This site on a bacterial DUF4143 domain-containing protein poses a mixed chemical problem. A partner faces a strand edge with backbone groups to satisfy, aromatic side chains around it, and helices whose leucines lie among arginines. We begin with a 75-residue minibinder and compare each design with its parent, the best design up to that point. All structures and outcomes here are model predictions rather than experimental results.

Target sequence: MFDLGVINALCRRLEAEPVRGTNLYGRLFERFIILEIYRLNRYSEKDWPMFYWRTSQGAEVDIVLETRREILGVEIKSKGQIRPSDLRGLYSFLGDYKGSRGICITTSDRPYEVNGIECLPWQEFFQKFFP

Starting binder: MSRFEREAERLGGKVYLISLSIFREEHPELSEYVDRAIEEAIDSGNYELALDILAAFPEFVDRPEELKRYIERRQ

Folding the sequences together gives this model.
Amino acid sequence: MFDLGVINALCRRLEAEPVRGTNLYGRLFERFIILEIYRLNRYSEKDWPMFYWRTSQGAEVDIVLETRREILGVEIKSKGQIRPSDLRGLYSFLGDYKGSRGICITTSDRPYEVNGIECLPWQEFFQKFFP
Amino acid sequence: MSRFEREAERLGGKVYLISLSIFREEHPELSEYVDRAIEEAIDSGNYELALDILAAFPEFVDRPEELKRYIERRQ
Repeated sequence: MFDLGVINALCRRLEAEPVRGTNLYGRLFERFIILEIYRLNRYSEKDWPMFYWRTSQGAEVDIVLETRREILGVEIKSKGQIRPSDLRGLYSFLGDYKGSRGICITTSDRPYEVNGIECLPWQEFFQKFFP
Repeated sequence: MSRFEREAERLGGKVYLISLSIFREEHPELSEYVDRAIEEAIDSGNYELALDILAAFPEFVDRPEELKRYIERRQ
């Protein structure tokens, strides 16, 4: 599993300014979480199909996992405090796919909910879905 | 085609199966970022950092085992 310390080192080494580094940090965080889910999915032999999802109206979900029991929409945010506006893609997804489940991966210290969406620290997400 | 893919097509959603090759193509900045960071770590003699970066992101390096051996010979 990759380490957030490596992302921090990459940002500093490339001399990312705080504003540029924030955007770069967020993009790196999202992509590396996607990559880690992909690796663990294959190494654990769960082999759940993984997708990007978007609509013509611009709604997007970072990852859709087709597990054996449910369709899981996953949004990834490199911050601890999630606002409802951060979850518009998940709300659209859940509206389209009845019976699906939505999770937001965060950097918070503890799990919480925002308008019915489960927001998990990234460590807890991995412990829960890839024990 | 999976069950989700069929349902998504029926509802007009666009889905894109994630694979390492497609992921790398869609995020070319990650490959450039990783390549440059490893190169600069090697050039500054920080071989432990270079190996740490390589171990974290081997998918973004063309010949990761060859590069690993190269860095290890420098230690």

## Design 1: R3Y

Binder Arg3, in helix 1, only grazes target Glu66. The replacement R3Y is predicted to be detrimental to binding. No reliable pose emerges, so contacts cannot explain the loss, and the parent stays.

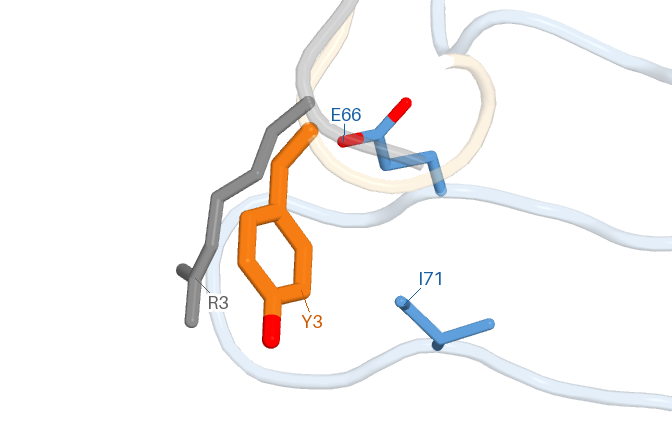
R3Y near target Glu66 and Ile71, with the old side chain gray, the new one orange and target residues blue. These views use one predicted model apiece and draw its polar contacts as dashes; the text follows the consensus of the predictions, so the two can differ.

## Design 2: I18F

Binder Ile18, just past strand 1, pairs its backbone with target Met50 and rests against Met50, Phe51 and Tyr52. Predicted binding under I18F is improved, and this becomes the parent. The backbone pairing survives, while the ring gives up target Phe51 and reaches Ile34 and Tyr38, probably filling the space between strand and helix more completely.

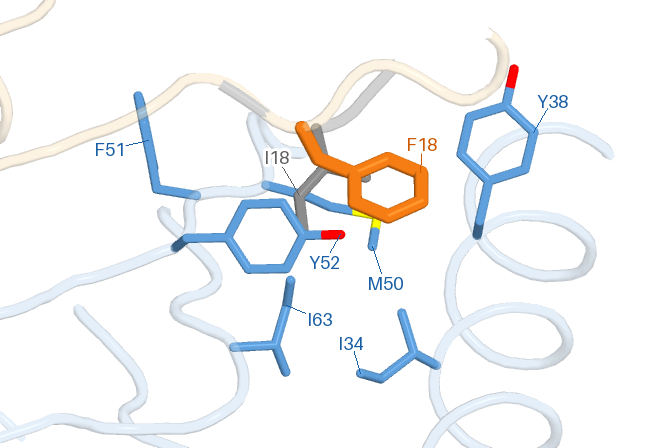
I18F among target Ile34, Tyr38, Met50 and Tyr52.

## Design 3: L49W

Binder Leu49, in helix 4, touches target Ala9. The L49W variant is expected to bind about as tightly as the parent and is not kept. The indole adds target Val6 and Leu10, but contacts lost by binder Phe4 and Tyr33 may offset that.

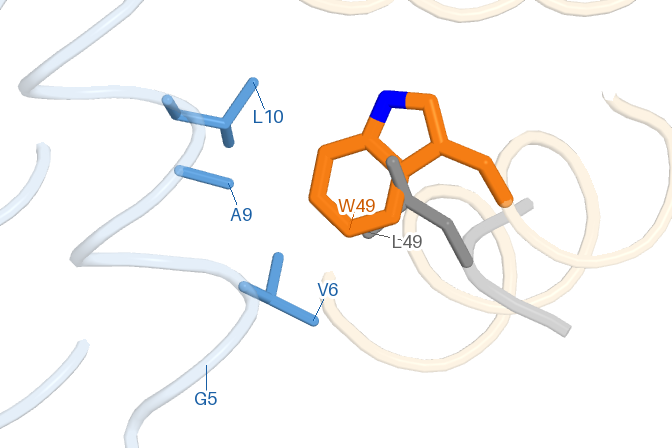
L49W beside target Val6, Ala9 and Leu10.

## Design 4: G13H/L20V

Binder Gly13, in a loop, scarcely reaches target Trp53 and Arg54, while Leu20 in binder helix 2 lies against target Tyr38. G13H/L20V is predicted to be strongly beneficial, and both replacements carry forward. His13 hydrogen-bonds to target Trp53 and Tyr97 and also contacts Thr55 and Asp96; Val20 keeps the leucine's partner. A polar ring occupying empty space is the likelier cause, though neither replacement is tested alone.

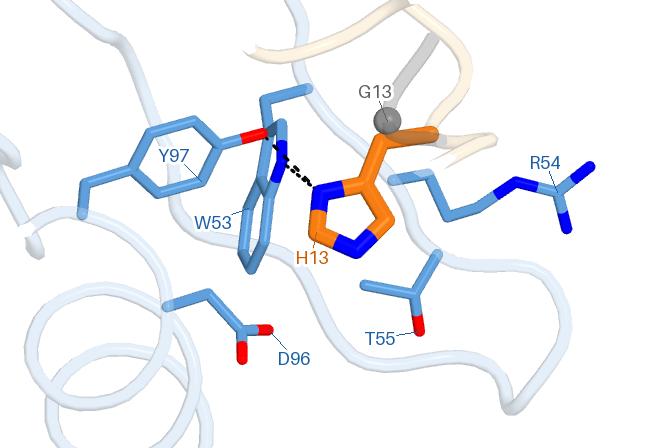
G13H with target Trp53, Thr55, Asp96 and Tyr97.

## Design 5: F18L/R36Y

Binder Phe18 now sits among target Ile34, Tyr38, Met50, Tyr52 and Ile63, and Arg36 in binder helix 3 forms a salt bridge with target Glu17. Modelled binding under F18L/R36Y is greatly impaired. Leu18 misses target Ile34 and Ile63, while Tyr36 leans on target Arg13 and offers Glu17 only a hydrogen bond. An underfilled pocket is a plausible cause, but the tyrosine may contribute.

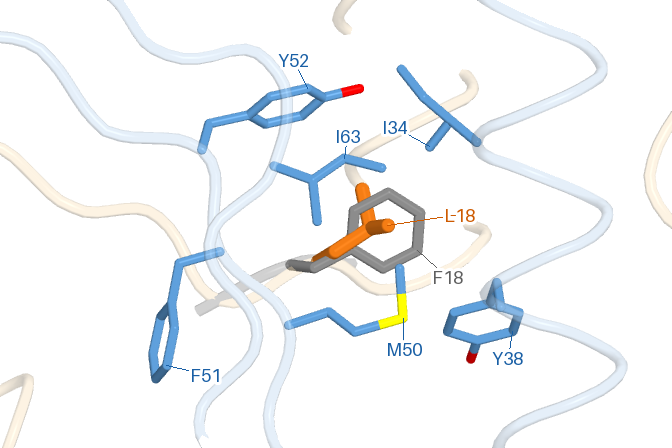
F18L among target Ile34, Tyr38, Met50, Tyr52 and Ile63.

## Design 6: L17P/A37S/A55E

Leu17 in the binder's strand covers target Phe51. Binder Ala37 brushes target Leu10 and Arg13, and binder Ala55 brushes target Arg39. The L17P/A37S/A55E variant is predicted to bind less tightly than the parent. Pro17 and Ser37 keep those partners, Glu55 finds no lasting one, and two contacts with target Leu10 disappear elsewhere. Proline may strain the strand, although its effect is not isolated.

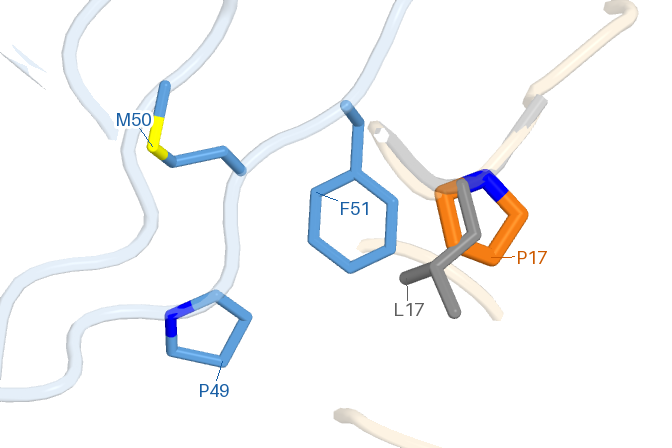
L17P beside target Pro49, Met50 and Phe51.

## Design 7: L30V/A37S/F57Y

In binder helix 3, Leu30 meets target Arg27 and Arg31, and Ala37 remains peripheral. The binder's loop residue Phe57 contacts target Leu10, Leu28, Arg31 and Phe32. L30V/A37S/F57Y is predicted to be beneficial and becomes the parent. Val30 lies against target Arg31 and Phe32, Ser37 stays marginal, and Tyr57 spans target Val6, Leu10, Phe32, Leu35 and Arg39. Tyrosine plausibly suits a hydrophobic patch with a charged rim, but the gain belongs to the set.

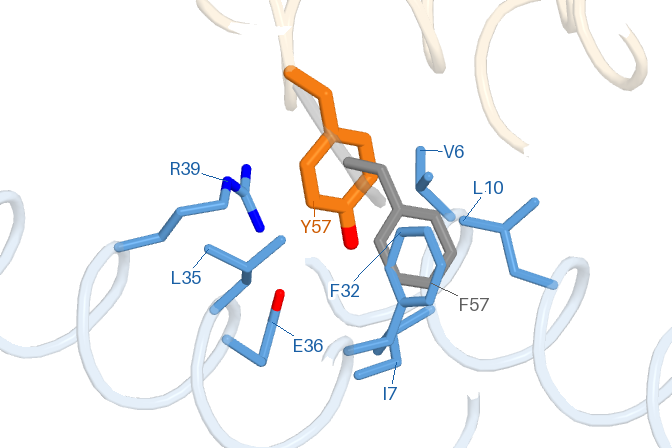
F57Y with target Val6, Leu10, Phe32, Leu35 and Arg39.

## Design 8: K14E/Y33F/R36A

Binder Lys14 pairs its backbone with target Arg54. Binder Tyr33 hydrogen-bonds to the backbone of target Leu10 and packs against Leu10, Arg13, Leu14, Leu28 and Phe32, while binder Arg36 bridges to target Glu17. Computed binding under K14E/Y33F/R36A is preserved, and the parent stays. Glu14 retains the pairing and Phe33 the packing, whereas Ala36 hardly reaches the target. The hydroxyl and salt bridge look dispensable, unless Glu14, now against target Arg54, compensates.

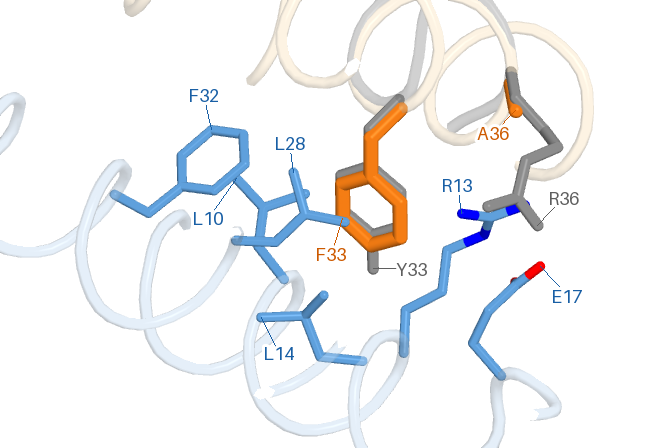
Y33F and R36A with target Leu10, Arg13, Leu14, Glu17, Leu28 and Phe32.

## Design 9: K14E/H27N

Binder Lys14 holds its backbone pairing, and the binder's loop residue His27 both hydrogen-bonds to and lies against target Arg31. The K14E/H27N variant is predicted to bind far less tightly. The binder adopts a different pose, with Glu14 disengaged and Asn27 just brushing target Tyr25. Since K14E is tolerated in design 8, suspicion falls on losing the histidine, although the accompanying replacements differ.

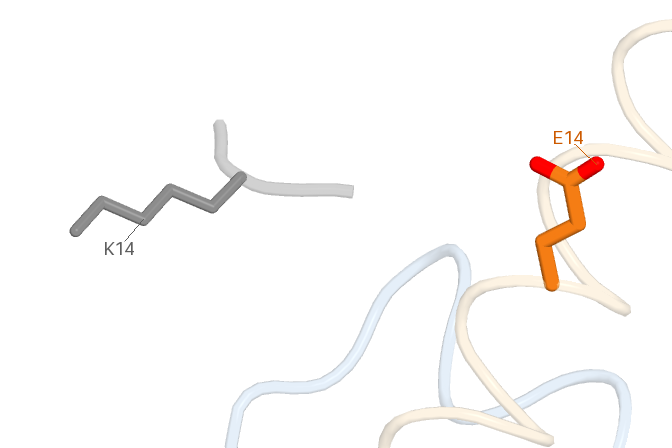
K14E, with the old binder laid onto the new pose and no target residue close enough to draw.

## Design 10: A8M/H27R

Binder Ala8, in helix 1, lightly touches target Tyr97, while binder His27 engages target Arg31. A8M/H27R is predicted to be severely detrimental. There is no trustworthy pose to inspect, so repulsion between arginines and crowding by methionine remain conjectures.

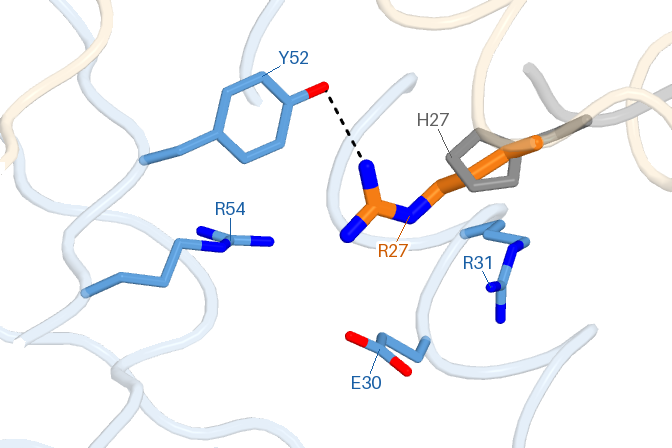
H27R with target Glu30, Arg31, Tyr52 and Arg54.

## Design 11: Y33I/Y57W

Binder Tyr33 and Tyr57 share target Leu10 and Phe32 on the helical face. Predicted binding under Y33I/Y57W is sharply impaired. Ile33 loses both packing and hydrogen bonding to target Leu10; Trp57 gains target Ile7 but leaves Phe32 and Arg39. Shape seems to matter beyond hydrophobicity, though either replacement could be responsible.

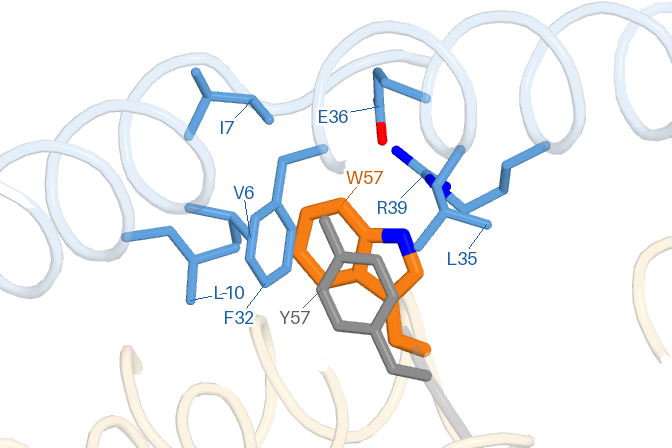
Y57W with target Val6, Ile7, Leu10, Phe32, Leu35 and Arg39.

## Design 12: V15I/D52G

Val15 in the binder's strand rests on target Phe51, and Asp52 in binder helix 4 skims target Val6. The V15I/D52G variant is expected to bind about as tightly as the parent and is not kept. Ile15 adds target Trp53 and Gly52 stays marginal, suggesting that both positions have some latitude.

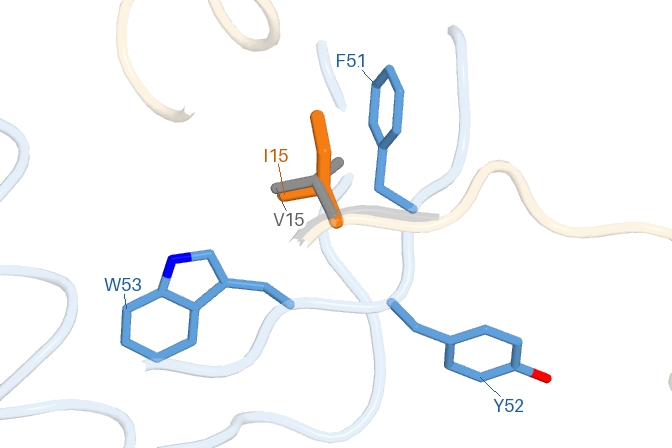
V15I beside target Phe51, Tyr52 and Trp53.

## Design 13: F18Y/F23N

Binder Phe18 occupies its pocket, while Phe23 in binder helix 2 covers target Arg31 and Leu35. F18Y/F23N is predicted to be strongly detrimental. Tyr18 gains target Phe51 and a hydrogen bond to the Asp62 backbone but loses Tyr38 and Ile63. Asn23 makes no stable contact, and binder His27 releases target Arg31. The new hydrogen bond apparently cannot repay these losses.

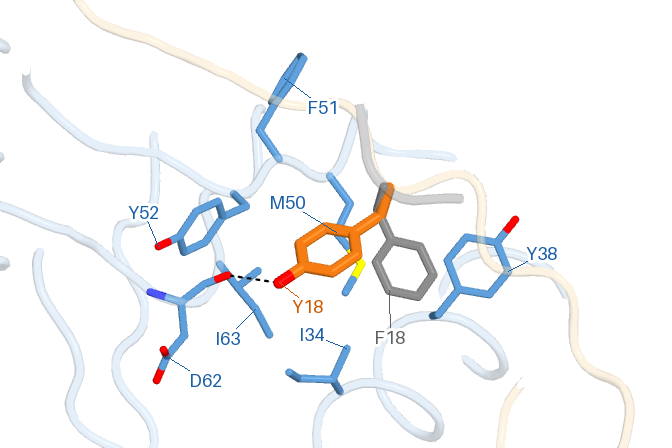
F18Y among target Ile34, Tyr38, Tyr52, Asp62 and Ile63.

## Design 14: E5Y/E29V/V30I

Binder Glu5 touches target Phe51, binder Glu29 lies along target Leu24 and Leu28, and binder Val30 meets target Arg31 and Phe32. Modelled binding under E5Y/E29V/V30I is greatly impaired. Tyr5 and Ile30 keep the same partners, Val29 loses target Leu24, and binder Tyr33 no longer packs against target Leu10. These modest changes do not explain so large a drop.

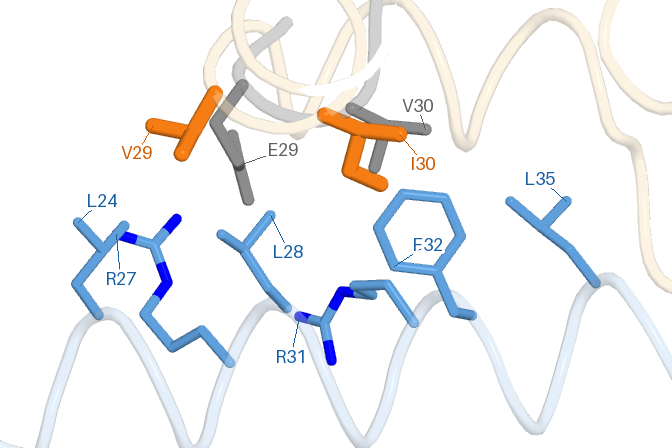
V30I and E29V with target Leu24, Leu28, Arg31 and Phe32.

## Design 15: A8I/H13E/Y57E

Binder Ala8 grazes target Tyr97, binder His13 bonds to target Trp53 and Tyr97, and binder Tyr57 covers the helical patch. The A8I/H13E/Y57E variant is predicted to bind far less tightly. In a different pose, Ile8 and Glu13 lack steady partners and Glu57 forms a salt bridge with target Arg31. Carboxylates are probably poor substitutes for two well-packed rings.

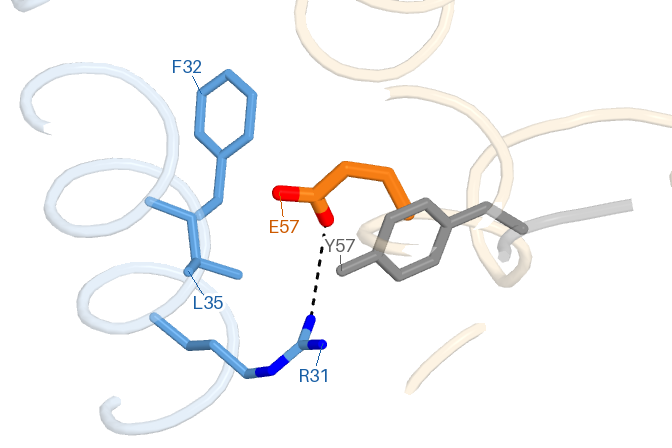
Y57E near target Arg31, Phe32 and Leu35, with the old binder laid onto the new pose.

## Design 16: E29M/E40D

In binder helix 3, Glu29 contacts target Leu24 and Leu28, while binder Glu40 forms a salt bridge with target Arg13. E29M/E40D is predicted to be highly detrimental. The pose shifts, leaving Met29 just touching target Tyr52 and Asp40 against target Leu24, paired with Arg31. The shorter acid may fail to reach its original partner, but methionine could also drive the shift.

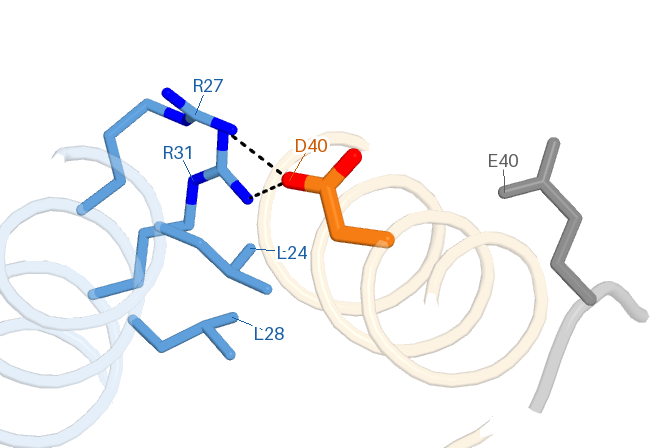
E40D near target Leu24, Arg27, Leu28 and Arg31, with the old binder laid onto the new pose.

## What the target wants

The best binder is design 7, carrying G13H/I18F/L20V/L30V/A37S/F57Y. It is predicted to bind far better than the start, with a confidently modelled interface.

Final binder: MSRFEREAERLGHKVYLFSVSIFREEHPEVSEYVDRSIEEAIDSGNYELALDILAAYPEFVDRPEELKRYIERRQ

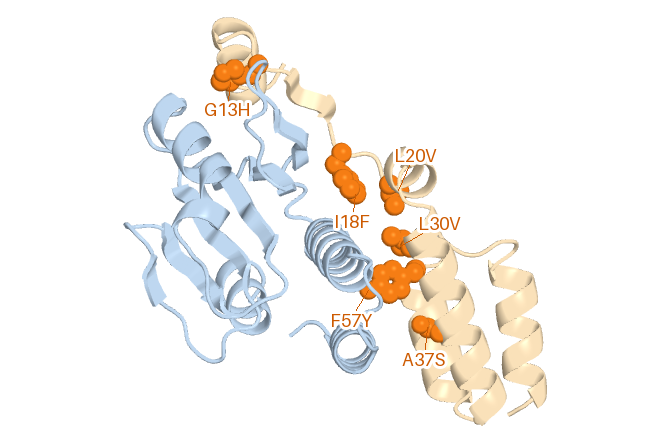
The final complex, with the target pale blue, the binder pale orange and side chains that differ from the start as orange spheres.

The predictions favor backbone pairing from binder positions 14, 16 and 18 to target Arg54, Tyr52 and Met50, flanked by rings. The clearest preference is for binder Phe18, the only gain isolated by a single replacement. Binder Phe4, never varied, and His13 gather around target Trp53 and Tyr97.

On the target's helices, the favored designs place binder Phe23 and His27 against target Arg31, with tyrosine or phenylalanine at binder position 33 and tyrosine at 57 over target Leu10 and Phe32. They also retain binder Glu29 and Glu40, the latter paired with target Arg13.

The predictions disfavor designs that trade these rings for aliphatic, small polar or charged side chains, or put proline in the strand, although that evidence comes from combined replacements. Extra bulk at binder positions 15 and 49 brings no evident predicted benefit.